# Designing a minibinder against a Planococcus DUF3168 domain-containing protein

Target, a DUF3168 domain-containing protein from Planococcus (possibly one domain of it): MKEVEHLTTNLIPTVELQKAVYQKLSAHYTTYDLRPPNAQFPYILIGEDVTVDNLTKGDKRTTHNLTIHTFSQSTKSLESKTMNHLVKESLLNDLELSGFYVDLNKLSMMMTTKEEETDGAIHHGIIQFDITIREK

Starting binder: NEEEEEFESNLRFLKFFLAILEEEIEDLDEDDDDDRDFYEKAQEIIDLIREFFENDGDDSEYVKEIVKLARKFEQ

Structure prediction before any mutation:
């Protein structure tokens, strides 16, 4: 009797990065990869992953410019600033992906915009990272 | 190790949170009821964080309690 062997799964860099990012961020705030129509403040949105392949000496590497959005509605900026801090800390420290090494991980941009509303300002944080990962 | 990394992360959070709270309370309107309530609650957290650091800032279990209180206030 022959046991069915599992096929070797080829892990996809963008998929594994998004999984790891979601796991880290959802520990702190409601996190979406696709904004639902009725999203409630505060929340984090995992945005675009712009990926470039970088081959070095037989190693497969990809560099990802990943954008994270934070949304907060408040008359104070405390919640928005706390969200942005925790996104930065969570992703810059101890980010691990199944099947990949993280060779480089840095904050490339952080900004906040604000829209005044009757119920309090909507604070929109935009935080971008440059992350280079390499197959194990 | 993992325990040391968590402790350092909590310290960085408290230093960050203290700085933000001190900034936020500077622009409050004392005649506004909501601002006065925010000030009183924020000042309690500020006092806890300052006292923690004044008492050596090395109690890894107590820092977790303060982080919990700060997070509850922020939420």
């Amino acid at each position: 009797m022959k046991e069915v062997e599992h096929l070797t799964t080829n892990l996809i860099p963008t998929v594994e990065l998004q999984k790891a990012v979601y796991q880290k961020l959802s520990a702190h705030y409601t996190t979406y990869d696709l904004r639902p129509p009725n999203a409630q403040f505060p929340y984090i949105l995992i945005g675009e992953d712009v990926t470039v392949d970088n081959l070095t000496k037989g190693d497969k590497r990809t560099t990802h410019n990943l954008t994270i959005h934070t949304f907060s509605q408040s008359t104070k900026s405390l919640e928005s600033k706390t969200m942005n801090h925790l996104v930065k800390e969570s992703l810059l420290n101890d980010l691990e992906l199944s099947g990949f090494y993280v060779d480089l991980n840095k904050l490339s941009m952080m900004m906040t915009t604000k829209e005044e509303e009757t119920d309090g300002a909507i604070h929109h944080g935009i935080i971008q990272f440059d992350i280079t990962i390499r197959e194990k | 190790n993992e325990e040391e990394e968590e402790f350092e992360s909590n310290l960085r959070f408290l230093k960050f949170f203290l700085a933000i709270l001190e900034e936020e309370i500077e622009d409050l309107d004392e005649d506004d009821d909501d601002d006065r309530d925010f000030y009183e609650k924020a000042q309690e957290i500020i006092d806890l964080i300052r006292e923690f650091f004044e008492n050596d800032g090395d109690d890894s279990e107590y820092v977790k309690e303060i982080v919990k209180l700060a997070r509850k206030f922020e939420q």

Every complex described here is a computer model, and every binding outcome is a prediction rather than a measurement.

## 1. F16Q/F17W/I20W/E24Q

The F16Q/F17W/I20W/E24Q variant is predicted to bind the target far worse than the starting design. In that design, the first template, all four positions lie on binder helix 1. F16, F17 and I20 together cover target L78, K81, T82 and H85, while E24 hydrogen-bonds to target S77. The candidate has no reliable docked model. Two bulky tryptophans and the loss of a phenyl ring may spoil the fit, but their effects cannot be separated.

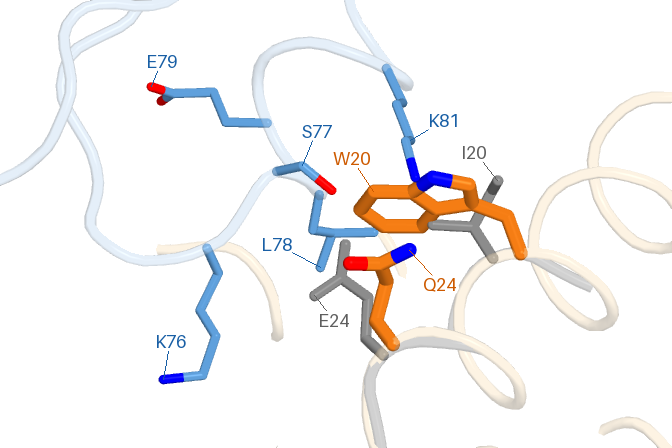
I20W and E24Q laid onto the earlier pose near target S77, L78 and K81, with old side chains gray, new ones orange and target residues blue. Throughout, dashed lines are the polar contacts of just the one model drawn; the text follows the consensus of the predictions, so the two can differ.

## 2. E5Y/F73D

After E5Y/F73D, the binder is predicted to bind more loosely. On helix 1, Y5 replaces a like-charge approach to target D94 with packing against N93 and D94, which looks helpful. On helix 3, however, F73 rests against target L78, which D73 only grazes, and binder E24 loses its hydrogen bond to the target S77 backbone. Placing a carboxylate beside a leucine plausibly costs more than the tyrosine returns.

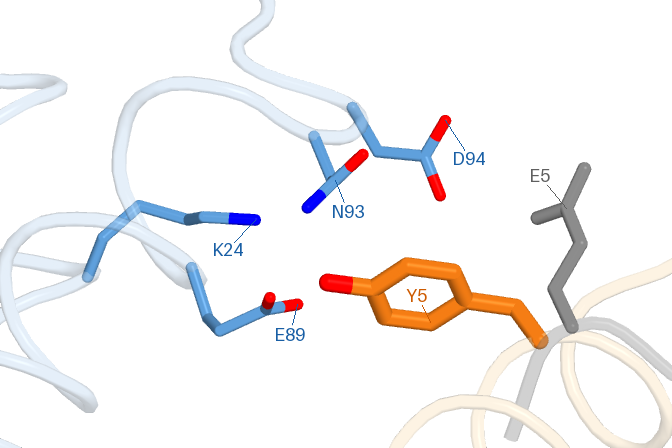
E5Y with target K24, E89, N93 and D94.

## 3. R12H/F38L/R71L/E74D

For R12H/F38L/R71L/E74D, the predicted result is a large loss relative to the template. The swaps alter all three helices. Binder R12 forms a salt bridge with target E89, F38 lies against K76 and L78, R71 against L86, and E74 hydrogen-bonds to Y29. Each replacement is smaller and may fall short of its partner, but the candidate cannot be placed on the target with confidence, so the cause is uncertain.

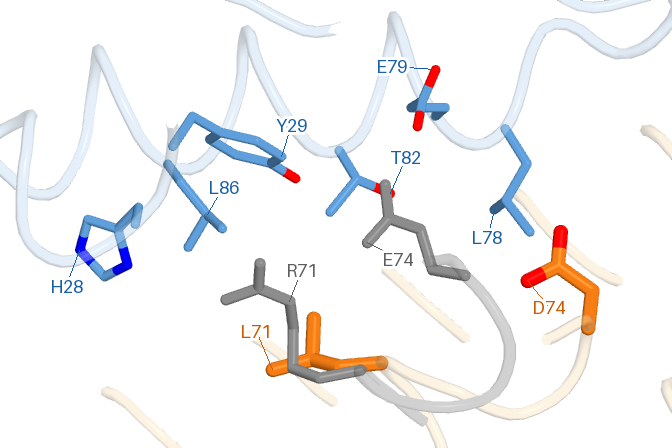
E74D and R71L laid onto the earlier pose near target Y29, E79 and L86.

## 4. F16V/E74A

The F16V/E74A variant is predicted to bind the target better. Binder F16 lies across target K81, T82 and H85, whereas the compact V16 meets H85 and L86. A74 gives up the hydrogen bond to target Y29 but keeps contact with L78 and E79, without setting a negative charge next to E79.

The binder also shifts. Its E23 loses a salt bridge to target K81, and its R12 trades one with E89 for one with D94, coming close to the like-charged K24. Smaller side chains and less repulsion at E79 may allow a better seating, although neither swap is tested alone. This candidate becomes the template.

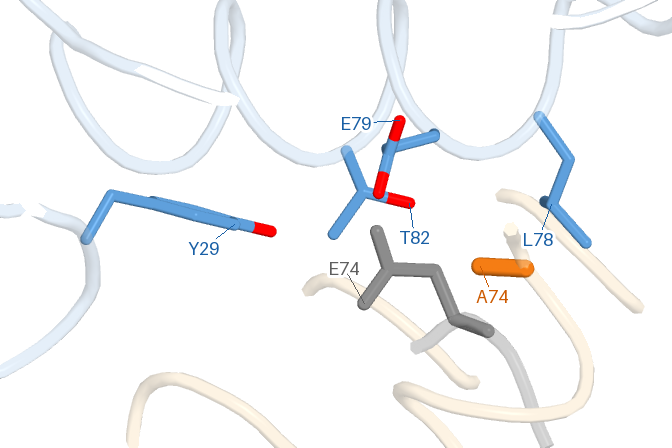
E74A with target Y29, L78, E79 and T82.

## 5. S9N/R12L/E30L/D37K

After S9N/R12L/E30L/D37K, the binder is expected to bind tighter. On helix 1, S9 only brushes target A27 and H28, while the longer N9 settles against both. L12 gives up the salt bridge to target D94, but escapes the repulsion from K24 and offers a nonpolar surface to L86 and E89. Binder E24 also gains packing against target K81.

Positions 30, in a loop, and 37, on helix 2, make no lasting target contact, so the helix 1 swaps are the likelier source of the gain. All four carry forward into the new template.

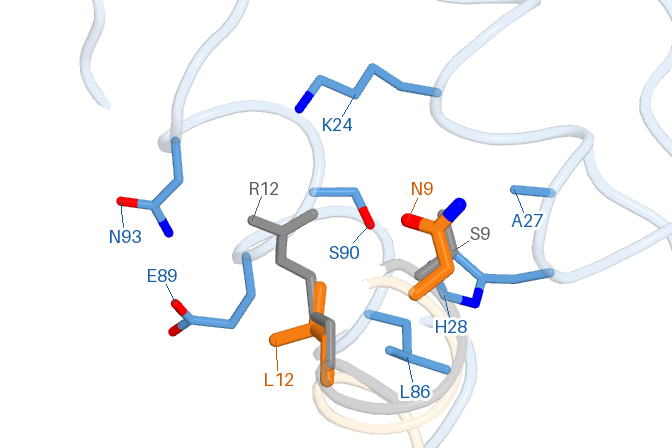
R12L and S9N with target K24, A27, H28, L86 and E89.

## 6. F13L/L21F/R71Q/Q75E

The modelled result for F13L/L21F/R71Q/Q75E is a large loss. Binder F13 spans target T82 and L86, but L13 reaches only L86. R71, which now hydrogen-bonds to the backbone of target H28, becomes a glutamine with no stable partner. F21 stays against target L78, although binder F17 loses that contact. A new hydrogen bond from the backbone of binder E75 to target S74 appears too little to compensate.

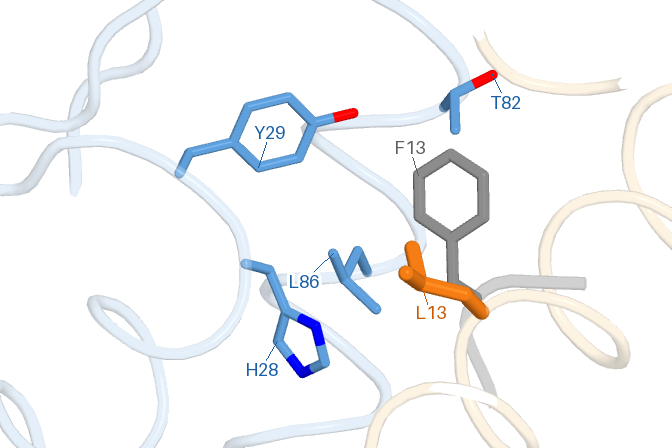
F13L with target H28, Y29, T82 and L86.

## 7. E5K/F17L/R71H/A74G

The E5K/F17L/R71H/A74G variant is predicted to bind far worse. Binder L17 and G74 only skim target L78, which F17 and A74 both cover, and glycine also tends to destabilize a helix. H71 lies against target Y29 but lacks the hydrogen bond to H28, while K5 has no persistent contact. Thinner packing around L78 and the missing bond are both reasonable explanations.

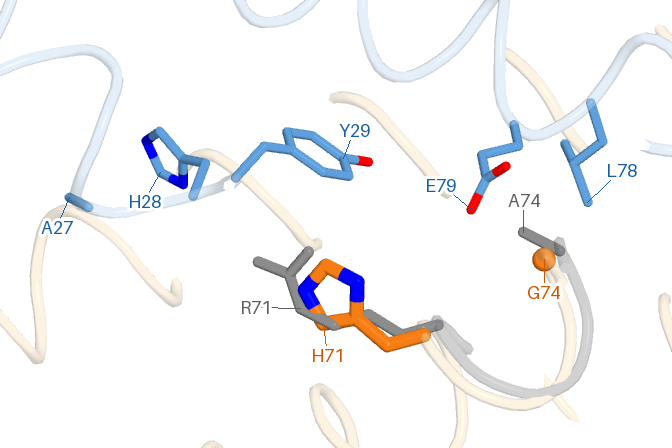
A74G and R71H with target H28, Y29, L78 and E79.

## 8. E5R/F7L/D56H/R71K

After E5R/F7L/D56H/R71K, the binder is predicted to bind about as before. Binder positions 5, 7 and 56 have little or no contact with the target. K71 preserves the hydrogen bond to the target H28 backbone and, along with binder F13, gains contact with Y29. Lysine, like arginine, is a long, positively charged donor suited to a backbone carbonyl. With no clear gain, the template stays.

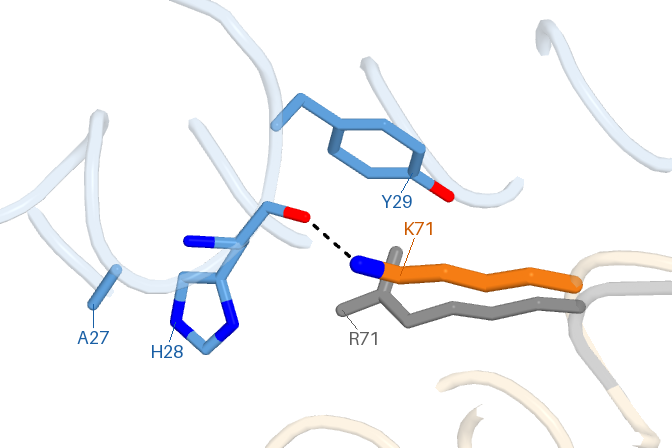
R71K with target A27, H28 and Y29.

## 9. E5G/N9R/L21I/Q75N

For E5G/N9R/L21I/Q75N, the prediction is a loss relative to the template. Binder R9 keeps the contact with target A27 but not the one N9 makes with H28. I21 still meets target L78, and N75, at the binder's end, adds hydrogen bonds to S74 and E79. The poorer fit at position 9, or a helix loosened by G5, may outweigh those bonds.

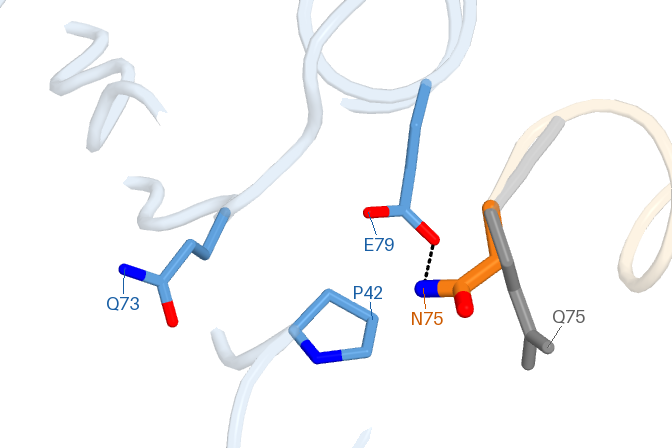
Q75N with target P42, Q73 and E79.

## 10. F13E/V16N/E24N/R71H

The F13E/V16N/E24N/R71H variant is expected to bind much worse. New hydrogen bonds do form, from binder E13 to target H28 and from N16 to H85 and the T82 backbone. Yet both polar groups sit against the nonpolar target L86, where shedding their water is probably costly. In addition, N24 loses the salt bridge that E24 makes with target K81, and H71 again lacks the bond to H28.

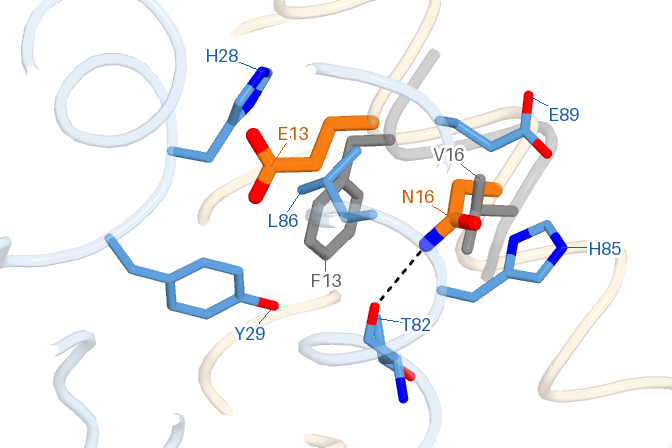
V16N and F13E with target H28, T82, H85 and L86.

## 11. L11Q/R71K

After L11Q/R71K, predicted binding is essentially unchanged. Binder position 11, on helix 1, stays clear of the target with either side chain. K71 again holds the target H28 backbone and touches Y29. The repeat supports lysine as an equal substitute for arginine, and the template keeps R71.

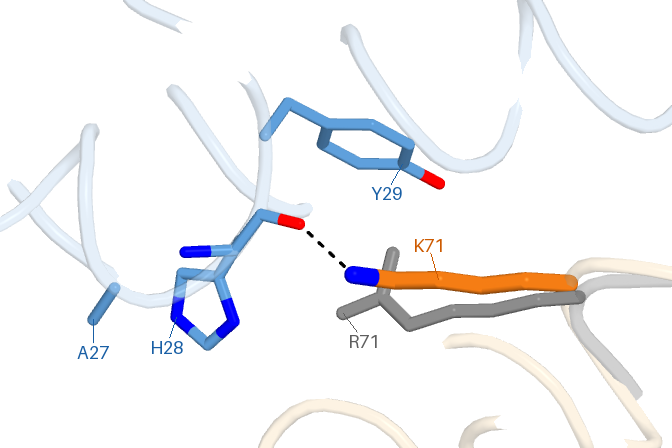
R71K beside target A27, H28 and Y29.

## 12. N9Q/L12I/L21W/Q75R

The computed result for N9Q/L12I/L21W/Q75R is a large loss. Binder Q9 gains a hydrogen bond to target H28, and R75 a salt bridge to E79. However, I12, which branches nearer the backbone than leucine, makes only glancing contact with target L86 and E89. W21 meets target L78, but binder F17 and A74 no longer do, perhaps displaced by the large ring. Added polar bonds again seem unable to replace packing.

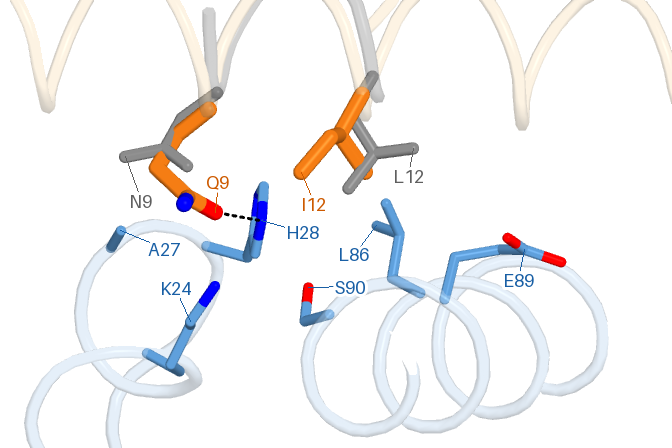
N9Q and L12I with target A27, H28, L86 and E89.

## 13. F13I/A74Y

The F13I/A74Y variant is predicted to bind far worse. Binder I13, like L13 earlier, touches target L86 but not T82. Y74 keeps the contacts with target L78 and E79 and adds a hydrogen bond to T82, while binder N9 loses target A27. The contacts alone do not explain so large a drop. The missing ring at 13 or crowding at 74 could be responsible.

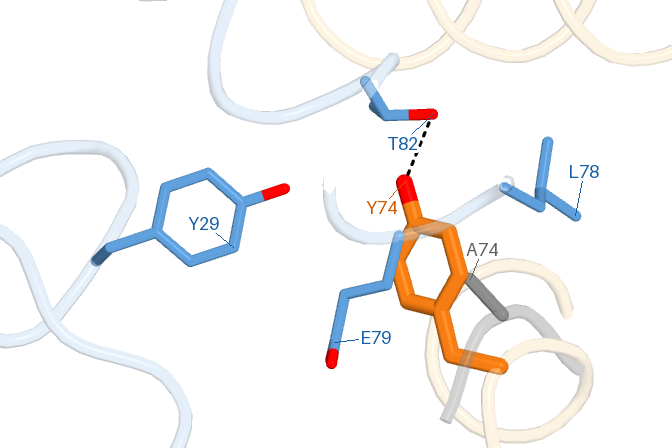
A74Y with target Y29, L78, E79 and T82.

## 14. N9F/F13L/L21R/Q75E

After N9F/F13L/L21R/Q75E, the binder is expected to bind much more loosely. No dependable bound arrangement emerges, leaving only the template's contacts as a guide. The swaps put a large ring where binder N9 meets target A27 and H28, remove the ring spanning T82 and L86, and add charges near L78 and E79. Any of these could contribute.

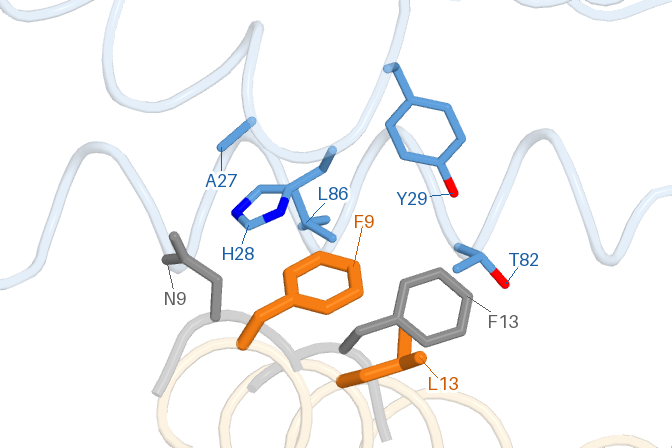
N9F and F13L with target A27, H28, T82 and L86.

## 15. K15R/E61K

For K15R/E61K, the prediction is parity with the template. Neither binder position 15, on helix 1, nor 61, on helix 3, engages the target before or after. Even a charge reversal appears tolerable away from the interface. Neither swap is kept.

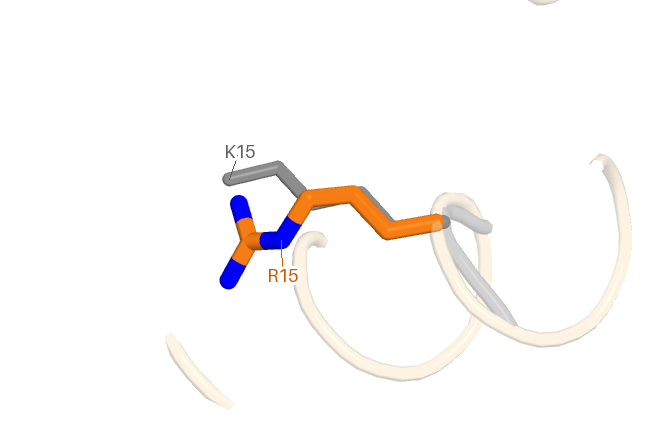
K15R, with no target residue close enough to be drawn.

## 16. L12K/V16I/F17Y/L21E

The L12K/V16I/F17Y/L21E variant is predicted to bind worse. Binder K12 forms a salt bridge with target D94, as R12 once did, and keeps contact with L86 but not E89. I16 retains the valine's partners, and Y17 and E21 both remain against target L78. Binder N9 loses target A27. Extra polarity beside the two target leucines is a possible cause.

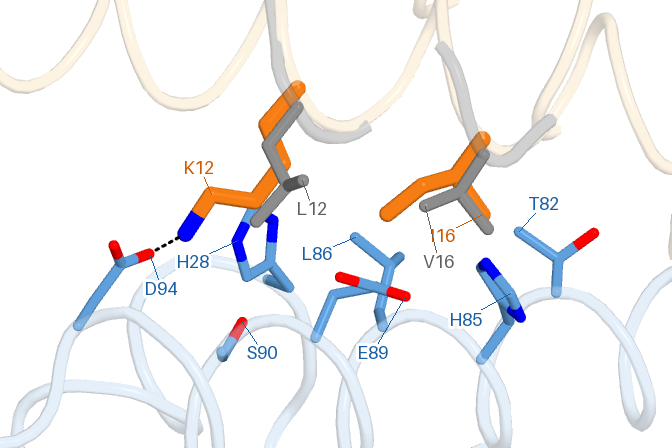
V16I and L12K with target H85, L86, E89 and D94.

## 17. L21S/Q75S

After L21S/Q75S, the binder is predicted to bind about as before. Binder S21 nearly loses touch with target L78, but I20 takes up that contact in place of T82, and E24 gains a hydrogen bond to target S77. S75, like Q75, only brushes target S74 and E79. Neighbors appear able to make up for a small residue at 21, and the template stands.

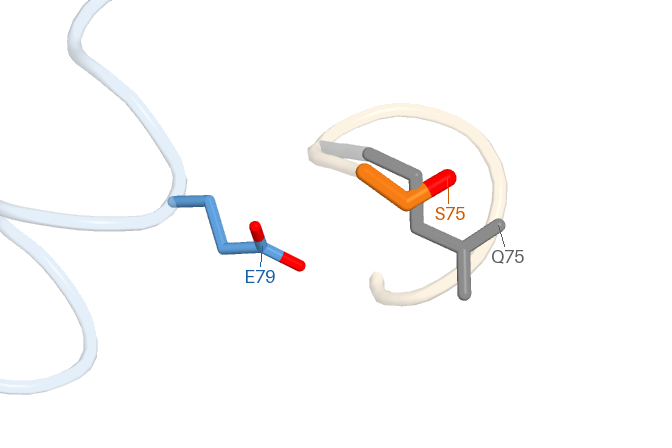
Q75S with target E79.

## The final design

The best design is candidate 5, which carries S9N/R12L/F16V/E30L/D37K/E74A. It is predicted to bind far better than the starting design, with a confidently modelled interface.

Final binder: NEEEEEFENNLLFLKVFLAILEEEIEDLDLDDDDDRKFYEKAQEIIDLIREFFENDGDDSEYVKEIVKLARKFAQ

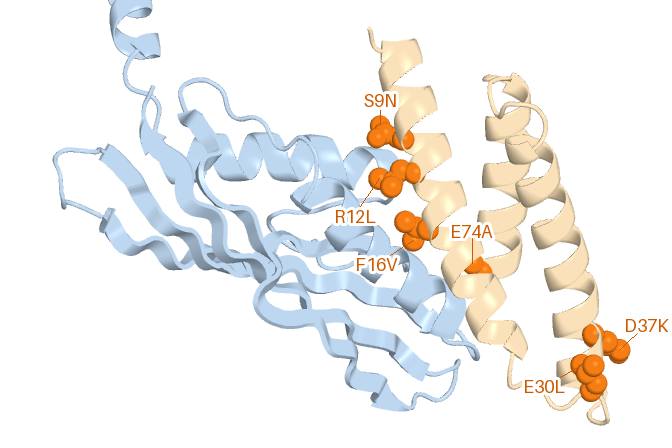
The final complex, with the target pale blue, the binder pale orange and side chains that differ from the start as orange spheres.

## What the target wants

The predictions favor a largely nonpolar face of binder helix 1 laid along the target helix that bears L78, T82, H85 and L86. That face has leucine at 12 against L86 and E89, phenylalanine at 13 across T82 and L86, a compact valine at 16 by H85, and isoleucine at 20 against K81, T82 and H85. Binder F17, F73 and a small alanine at 74 surround target L78, with L21 a more dispensable partner, while F38 rests against target K76.

Around the edges, the models favor binder N9 against target A27 and H28, E24 paired with target K81, and arginine or lysine at 71 to reach the H28 backbone. Binder positions 7, 11, 15, 56 and 61 appear to have room for change.

Because the swaps come in groups, the warnings are inferences. The predictions argue against replacing F13, stripping packing from around target L78, putting an acid, glycine or a large ring at binder position 74, and trading nonpolar contact near target L86 for extra hydrogen bonds or salt bridges.